Scientist: The target is a HIT family protein from an unclassified Spiroplasma.

Its sequence is: MHEQSCLFCKIILHEIPSHIIYEDEHTIAFLDIMPLDKGHTLVIPKIHSTNFINTNDDIISFVNITAKKVAKQIEVQLNTSAFNFISNNGILAGQTIEHYHLHIIPKYSSHSGLQLPKSQMVVDSKELTTLQKNLNLVKKRIPNKI

The starting design, an 82-residue minibinder, is: RMLTLDELEGAIEAHIEELRRSPDPEDAANAVRLLEGLLATVREVMADVRANGLDPAETALTQLPEDKIERIMRAIMAAASQ

Co-folded model of the target and the binder:
Amino acid sequence: MHEQSCLFCKIILHEIPSHIIYEDEHTIAFLDIMPLDKGHTLVIPKIHSTNFINTNDDIISFVNITAKKVAKQIEVQLNTSAFNFISNNGILAGQTIEHYHLHIIPKYSSHSGLQLPKSQMVVDSKELTTLQKNLNLVKKRIPNKI
Amino acid sequence: RMLTLDELEGAIEAHIEELRRSPDPEDAANAVRLLEGLLATVREVMADVRANGLDPAETALTQLPEDKIERIMRAIMAAASQ
């Protein structure tokens, strides 16, 4: 557990106060005091990890399960079924606190909450094919025995 | 156990130093700016605590009036913004 410089670890340890709405063995969820819209919530694992990519798969699953529970509660109590689920991974993506956290951002209208930009580029099929080849994670079929 | 204002200041300073060691400091500049804003807010609250005759090294964050706690928490969440 990396506690010296991590503010979210201090929330987990109750050294910094927060408006906790869910807590279990693996995760904690608390309200964002600077919300994009009403009910904006952060879900974080209790085990410290820097960001999504560097978080153990099981811990990612616990965070997602908690996020679903919280979103269902927001749906019932705040009367919306529209959400953005966002994790900023890395400084360029806007991550400032280096503890993996998942934002639950409720949306009550097209003009509230998170505003998604329109597409800024058009990519043709040749460029997509090149990207597909470079990014491919599908394993090649093992040839039949020769 | 109980986080004092001095310990909070120290944690923020340490985080800024970690970001300044980033391989590309231009990439870290916005994060550093946000954390420096948080640090300034904490230091303003520490100055208020001193003005009231209390020592920030002996004052837990949780002992502050709720409006001071909210100021610090807003600054933390601003740094956590997307």

What is the site like?

Colleague: It is mostly loops, with hydrophobic target residues such as I16, I33 and I97 among polar ones such as D32, T96 and E98. The binder meets it with three helices and their adjoining loops. All structures and effects on binding here are computed predictions, not measurements.

Scientist: What happens with R1M at the binder's N-terminus and A79P in helix 3?

Colleague: The variant comes out behind the start in the prediction. Binder R1 only grazes target E15, while binder A79 rests on target T96 and hydrogen-bonds to it through the backbone. The variant has no reliable placement, but proline plausibly distorts the helix.

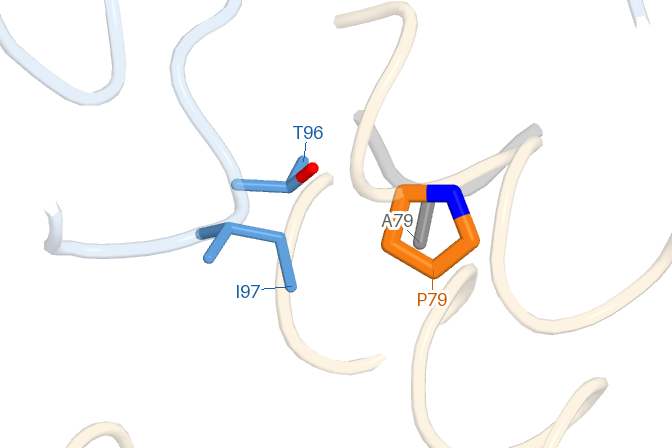
A79P beside target T96 and I97, with the old side chain gray, the new one orange and target residues blue. Throughout, dashed lines are the polar contacts of just the one model drawn; only those that persist from model to model count as bonds in the text.

Scientist: And A79P with R74A, also in helix 3?

Colleague: That pair is predicted to impair binding severely. Binder R74 lies against target I33 and M34 and hydrogen-bonds to the I33 backbone. Alanine cannot supply that side-chain bond, which may compound the proline's effect, though the variant's position is uncertain.

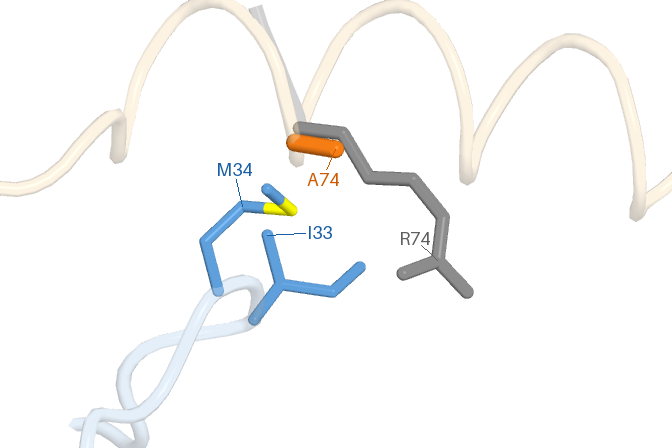
R74A with target I33 and M34.

Scientist: What about R1P with S22K in helix 1?

Colleague: This variant comes out ahead in the prediction and becomes the best design so far. Binder P1 settles against target H14 and E15. Where S22 has no consistent partner, K22 reaches target I91 and forms a salt bridge with E98. Lysine's long, positively tipped chain seems suited to those neighbours, though either change could contribute.

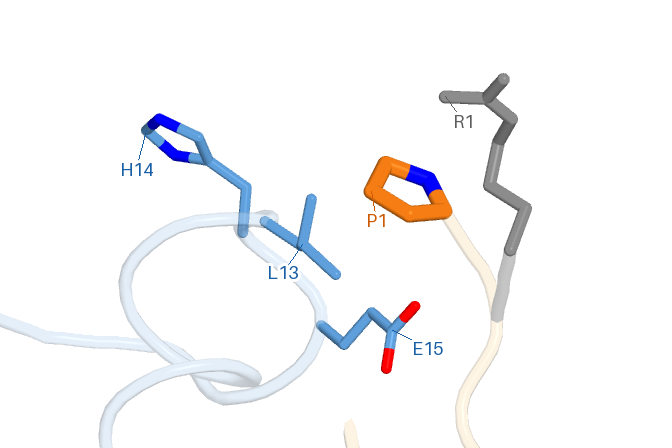
R1P with target L13, H14 and E15.

Scientist: On that background, what does L35F in helix 2 do?

Colleague: It is predicted to improve binding greatly, and it is carried forward. Both side chains contact target T96, so the larger ring may simply fill the space better. Elsewhere, binder M77 gains target M34, and binder Q82 gains target T96 and takes over from A80 a backbone hydrogen bond to target H101. Binder K22 and A79 lose some packing.

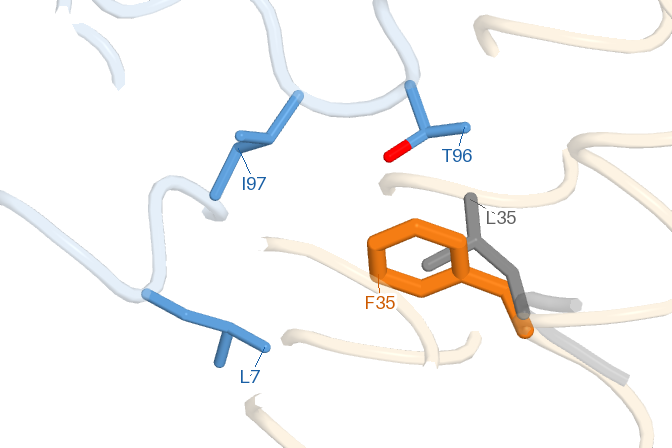
L35F with target L7, T96 and I97.

Scientist: How does I76F in helix 3 fare?

Colleague: It is expected to hurt. Binder I76 touches target L7 and I16, whereas the ring reaches L7, F8, I11 and I97 but leaves I16. Binder A11 also loses target S5. The extra bulk may shift the fit, so touching more residues need not help.

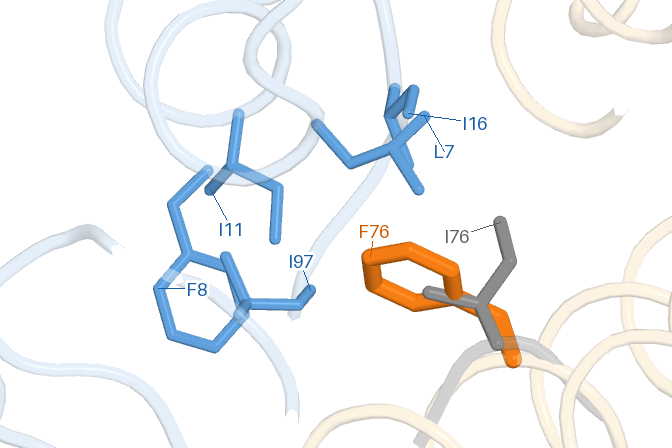
I76F with target L7, F8, I11, I16 and I97.

Scientist: And M77Y with A79W in the same helix?

Colleague: That is expected to be a much weaker binder. Binder M77 sits among target F30, D32, I33, M34 and L42, and tyrosine loses L42. Binder W79 covers target T96 and I97 but lacks alanine's backbone hydrogen bond. Rigid rings may fit poorly here, though their effects cannot be separated.

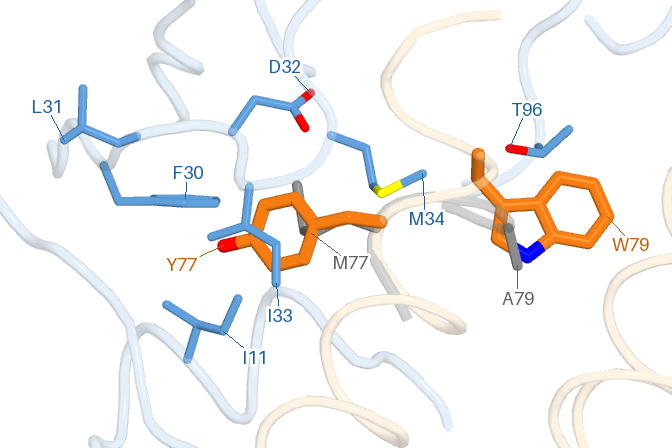
M77Y and A79W with target I11, F30, L31, D32, I33, M34 and T96.

Scientist: What does K22R in helix 1 do?

Colleague: It is predicted to be tolerated, with no clear gain, so lysine stays. Arginine keeps the salt bridge to target E98 and adds contact with I91. This suggests that the positive charge matters more than which residue carries it.

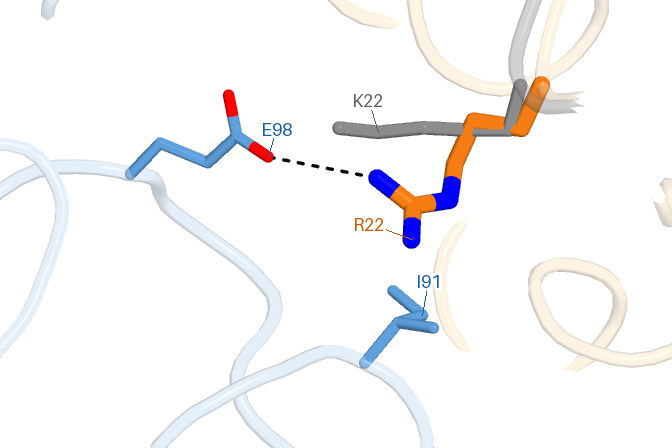
K22R with target I91 and E98.

Scientist: How about E18N in helix 1 with I76W?

Colleague: The prediction puts it far behind, with no trustworthy arrangement of the complex. Binder E18 only skims target S5, while binder I76 fits against target L7 and I16. Crowding by tryptophan would agree with the phenylalanine result, but E18N may contribute.

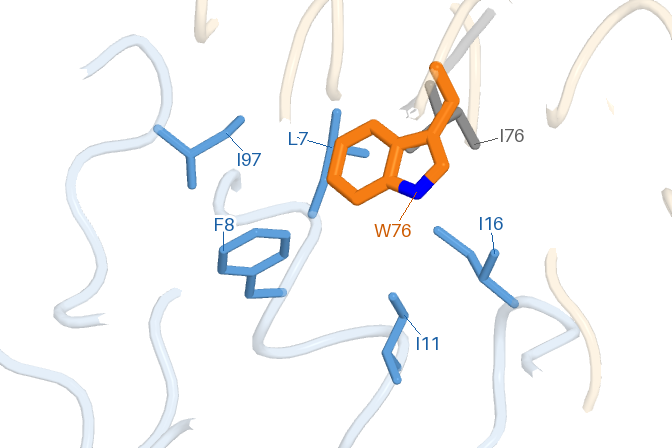
I76W with target L7, F8, I11, I16 and I97.

Scientist: What about D27F in helix 2 and A78Y in helix 3?

Colleague: Together they are predicted to be damaging. Binder F27 keeps aspartate's contact with target L92 and adds I91, while binder position 78 hardly reaches target M34 either way. These contacts don't explain the loss.

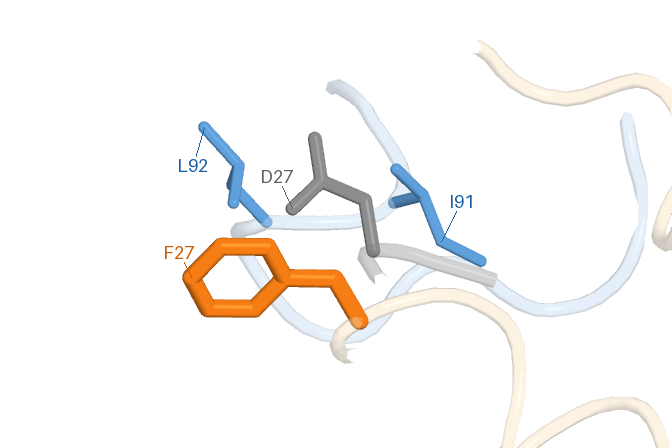
D27F with target I91 and L92.

Scientist: And the loop changes L61F and S81D?

Colleague: They are expected to hurt badly. Binder position 61 keeps its contacts with target I16 and P17. Binder S81, however, hydrogen-bonds to target D32, and aspartate puts a negative charge beside that acid instead. Repulsion is a likely contributor, and binder M77 also loses target F30 and D32.

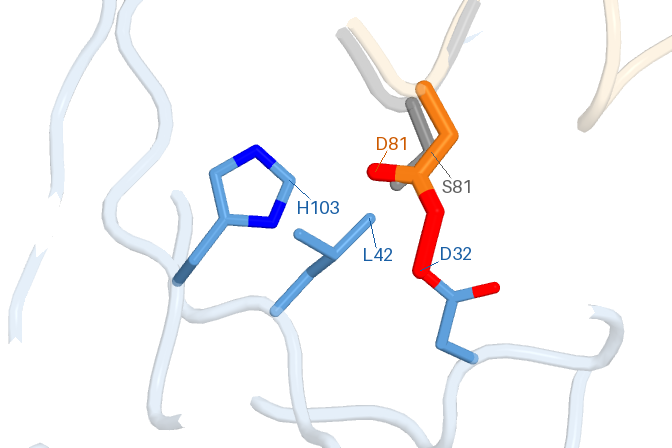
S81D with target D32, L42 and H103.

Scientist: What comes of L3D in the N-terminal loop with M73R in helix 3?

Colleague: A far weaker binder is expected. Binder L3 lies against target K10, E15 and I16, and binder M73 against target I16 and P17. The variant cannot be placed with confidence, but charges probably suit the hydrophobic surface around I16 poorly, and aspartate could repel E15.

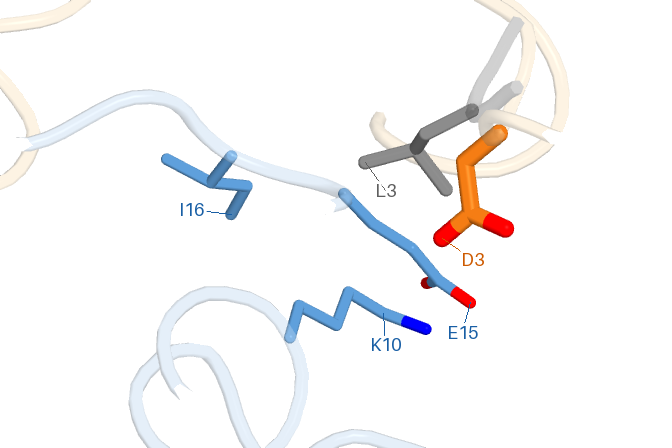
L3D, with the variant laid onto the earlier design's pose, beside target K10, E15 and I16.

Scientist: How do A31H in helix 2 and S81T fare?

Colleague: They come out far behind in the prediction. Binder A31 touches target T96, and histidine adds I91, G94 and a hydrogen bond to the Q95 backbone. Binder T81 keeps the bond to target D32, but binder R74 and M77 both lose target M34. Either larger side chain might be displacing helix 3.

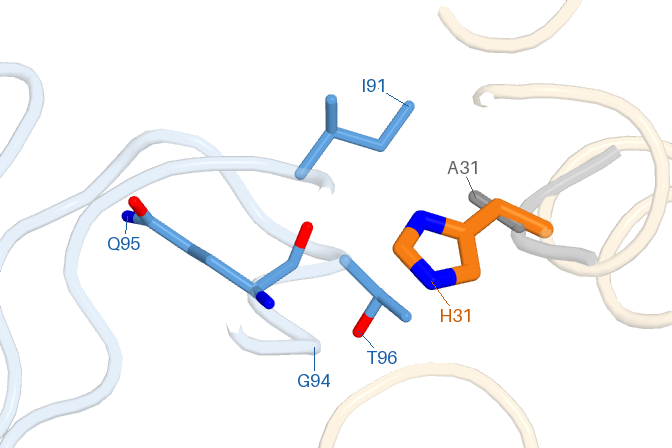
A31H with target I91, G94, Q95 and T96.

Scientist: What about P23H and T62D, both in loops?

Colleague: The pair is predicted to be advantageous, and both join the best design so far. Binder H23 contacts target I91, where proline has no lasting partner, while D62 gives up threonine's contact with target P17. The N-terminus also shifts: binder M2 meets target E15, I16 and P17 as P1 eases away. The new packing may explain the gain, but neither change is tested alone.

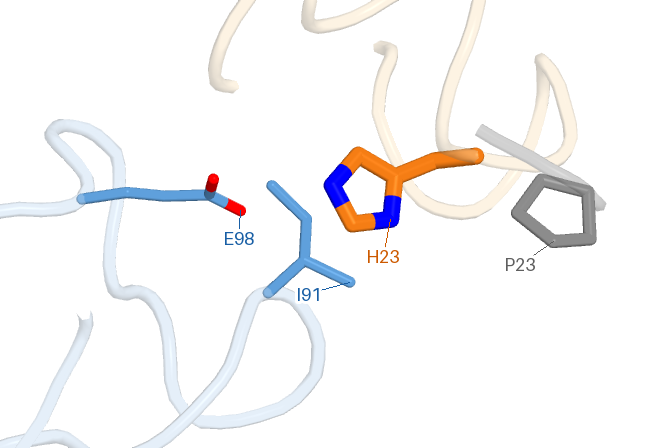
P23H with target I91 and E98.

Scientist: And L3Y with L34S in helix 2?

Colleague: That is predicted to impair binding greatly. Binder Y3 adds a hydrogen bond to target K10 but loses I16, as does binder I76. Serine drops binder L34's faint contact with target T96. Uncovering I16 may be costly, and serine could also destabilize the helix.

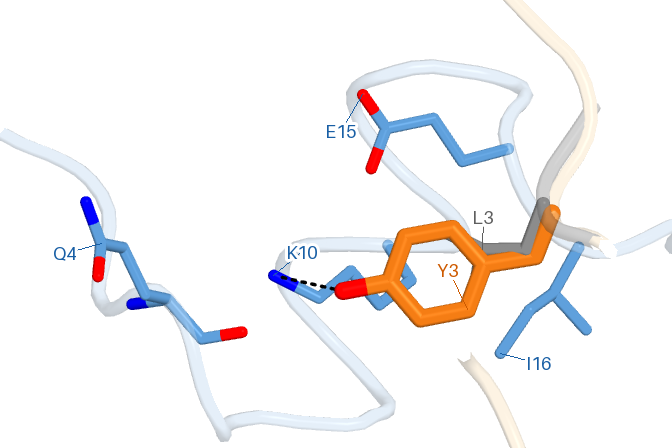
L3Y with target Q4, K10, E15 and I16.

Scientist: What happens with H15L in helix 1 and Q82E at the C-terminus?

Colleague: They are predicted to be very damaging. Binder H15 hydrogen-bonds to the target's T96 backbone and touches I97, whereas leucine cannot make that bond and meets L7 instead. Binder Q82 contacts target T96 and makes backbone hydrogen bonds to H101 and H103, while glutamate only rests on G94. Losing either set of bonds could matter.

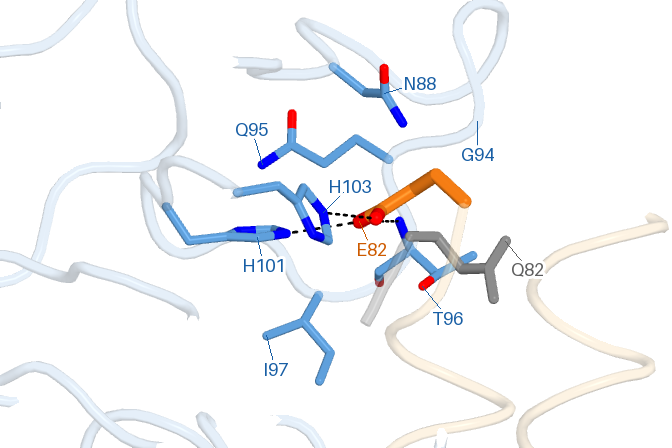
Q82E with target N88, G94, Q95, T96, I97, H101 and H103.

Scientist: What does P1R, restoring the starting residue, do?

Colleague: It comes out level in the prediction, so proline stays. Either residue only brushes target H14 and E15. That hints that S22K matters more in the earlier pair, although the N-terminus now sits differently.

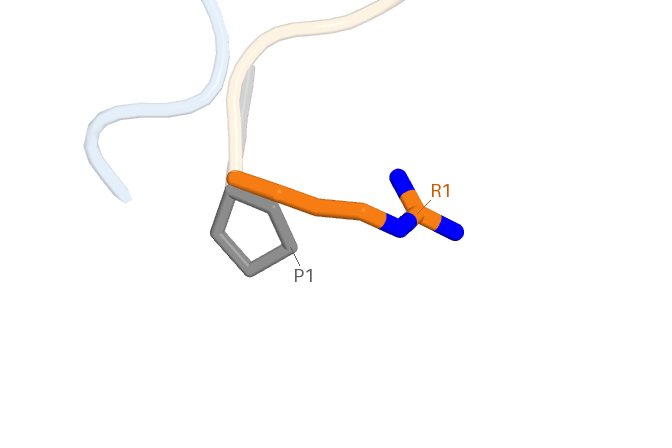
P1R, with no target residue close enough to be drawn.

Scientist: And E70Q in helix 3?

Colleague: It is expected to neither help nor hurt, and glutamate is kept. Both side chains scarcely reach target I33, so the charge here seems unimportant.

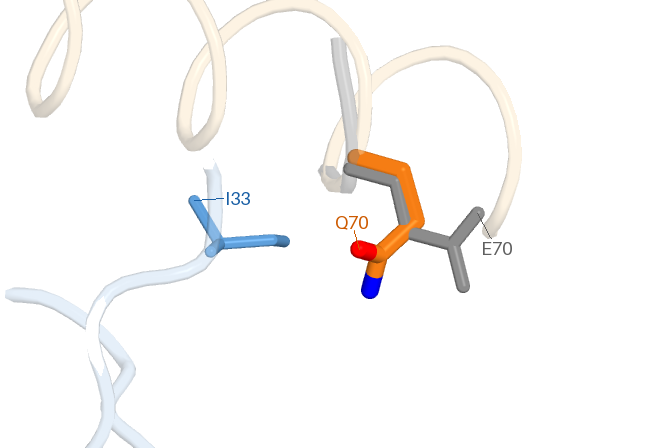
E70Q with target I33.

Scientist: How about A14S in helix 1 with A79Q?

Colleague: This variant is expected to be a weaker binder. Binder position 14 stays at the fringe of target S5, and binder Q79 keeps the backbone bond to target T96 while adding I97. Amid other shifts, binder H15 loses target I97 and binder M77 loses target M34. Glutamine may crowd its neighbours, though its effect is not isolated.

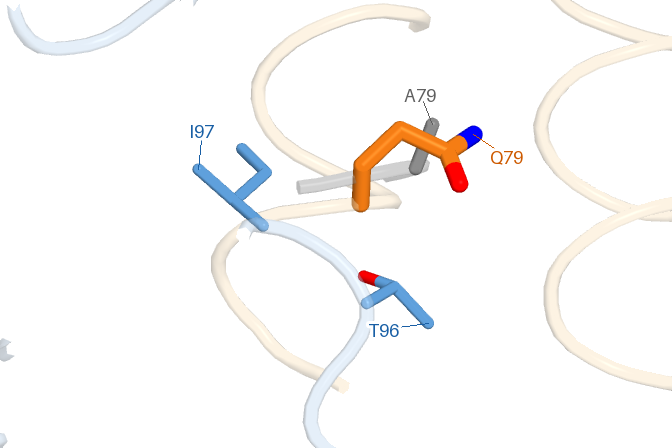
A79Q with target T96 and I97.

Scientist: Which design is best overall?

Colleague: The one carrying R1P, S22K, P23H, L35F and T62D. It comes out far ahead of the start in the prediction, with a confidently modelled interface.

Its sequence is: PMLTLDELEGAIEAHIEELRRKHDPEDAANAVRLFEGLLATVREVMADVRANGLDPAETALDQLPEDKIERIMRAIMAAASQ

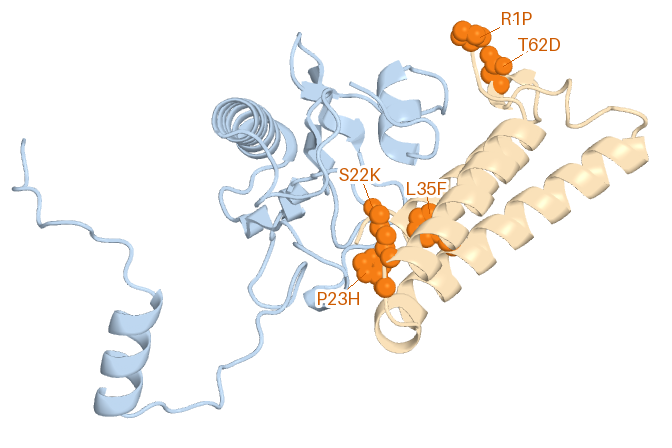
The whole final complex, with the target pale blue, the binder pale orange and side chains that differ from the start as orange spheres.

Scientist: So what does this target want from a binder?

Colleague: The predictions favor aliphatic side chains at binder L3, M73 and I76 around target I16, and a flexible M77 between target F30, M34 and L42. The clearest single gain is the aromatic F35 against target T96. Small residues appear preferable at binder 31 and 79, which meet that same threonine.

Around this packing, they favor matched polar partners: binder H15 for the target's T96 backbone, S81 for target D32, the Q82 backbone for target H101 and H103, and lysine or arginine at binder 22 for target E98. Binder H23, beside target I91, is favored together with D62, while positions 1 and 70 tolerate the swaps tried singly.

They argue against an aromatic ring at binder 76. With less certainty, because these changes come in pairs, they also argue against proline in helix 3, extra bulk at 31, 77 or 79, charges around target I16, and an acid facing target D32.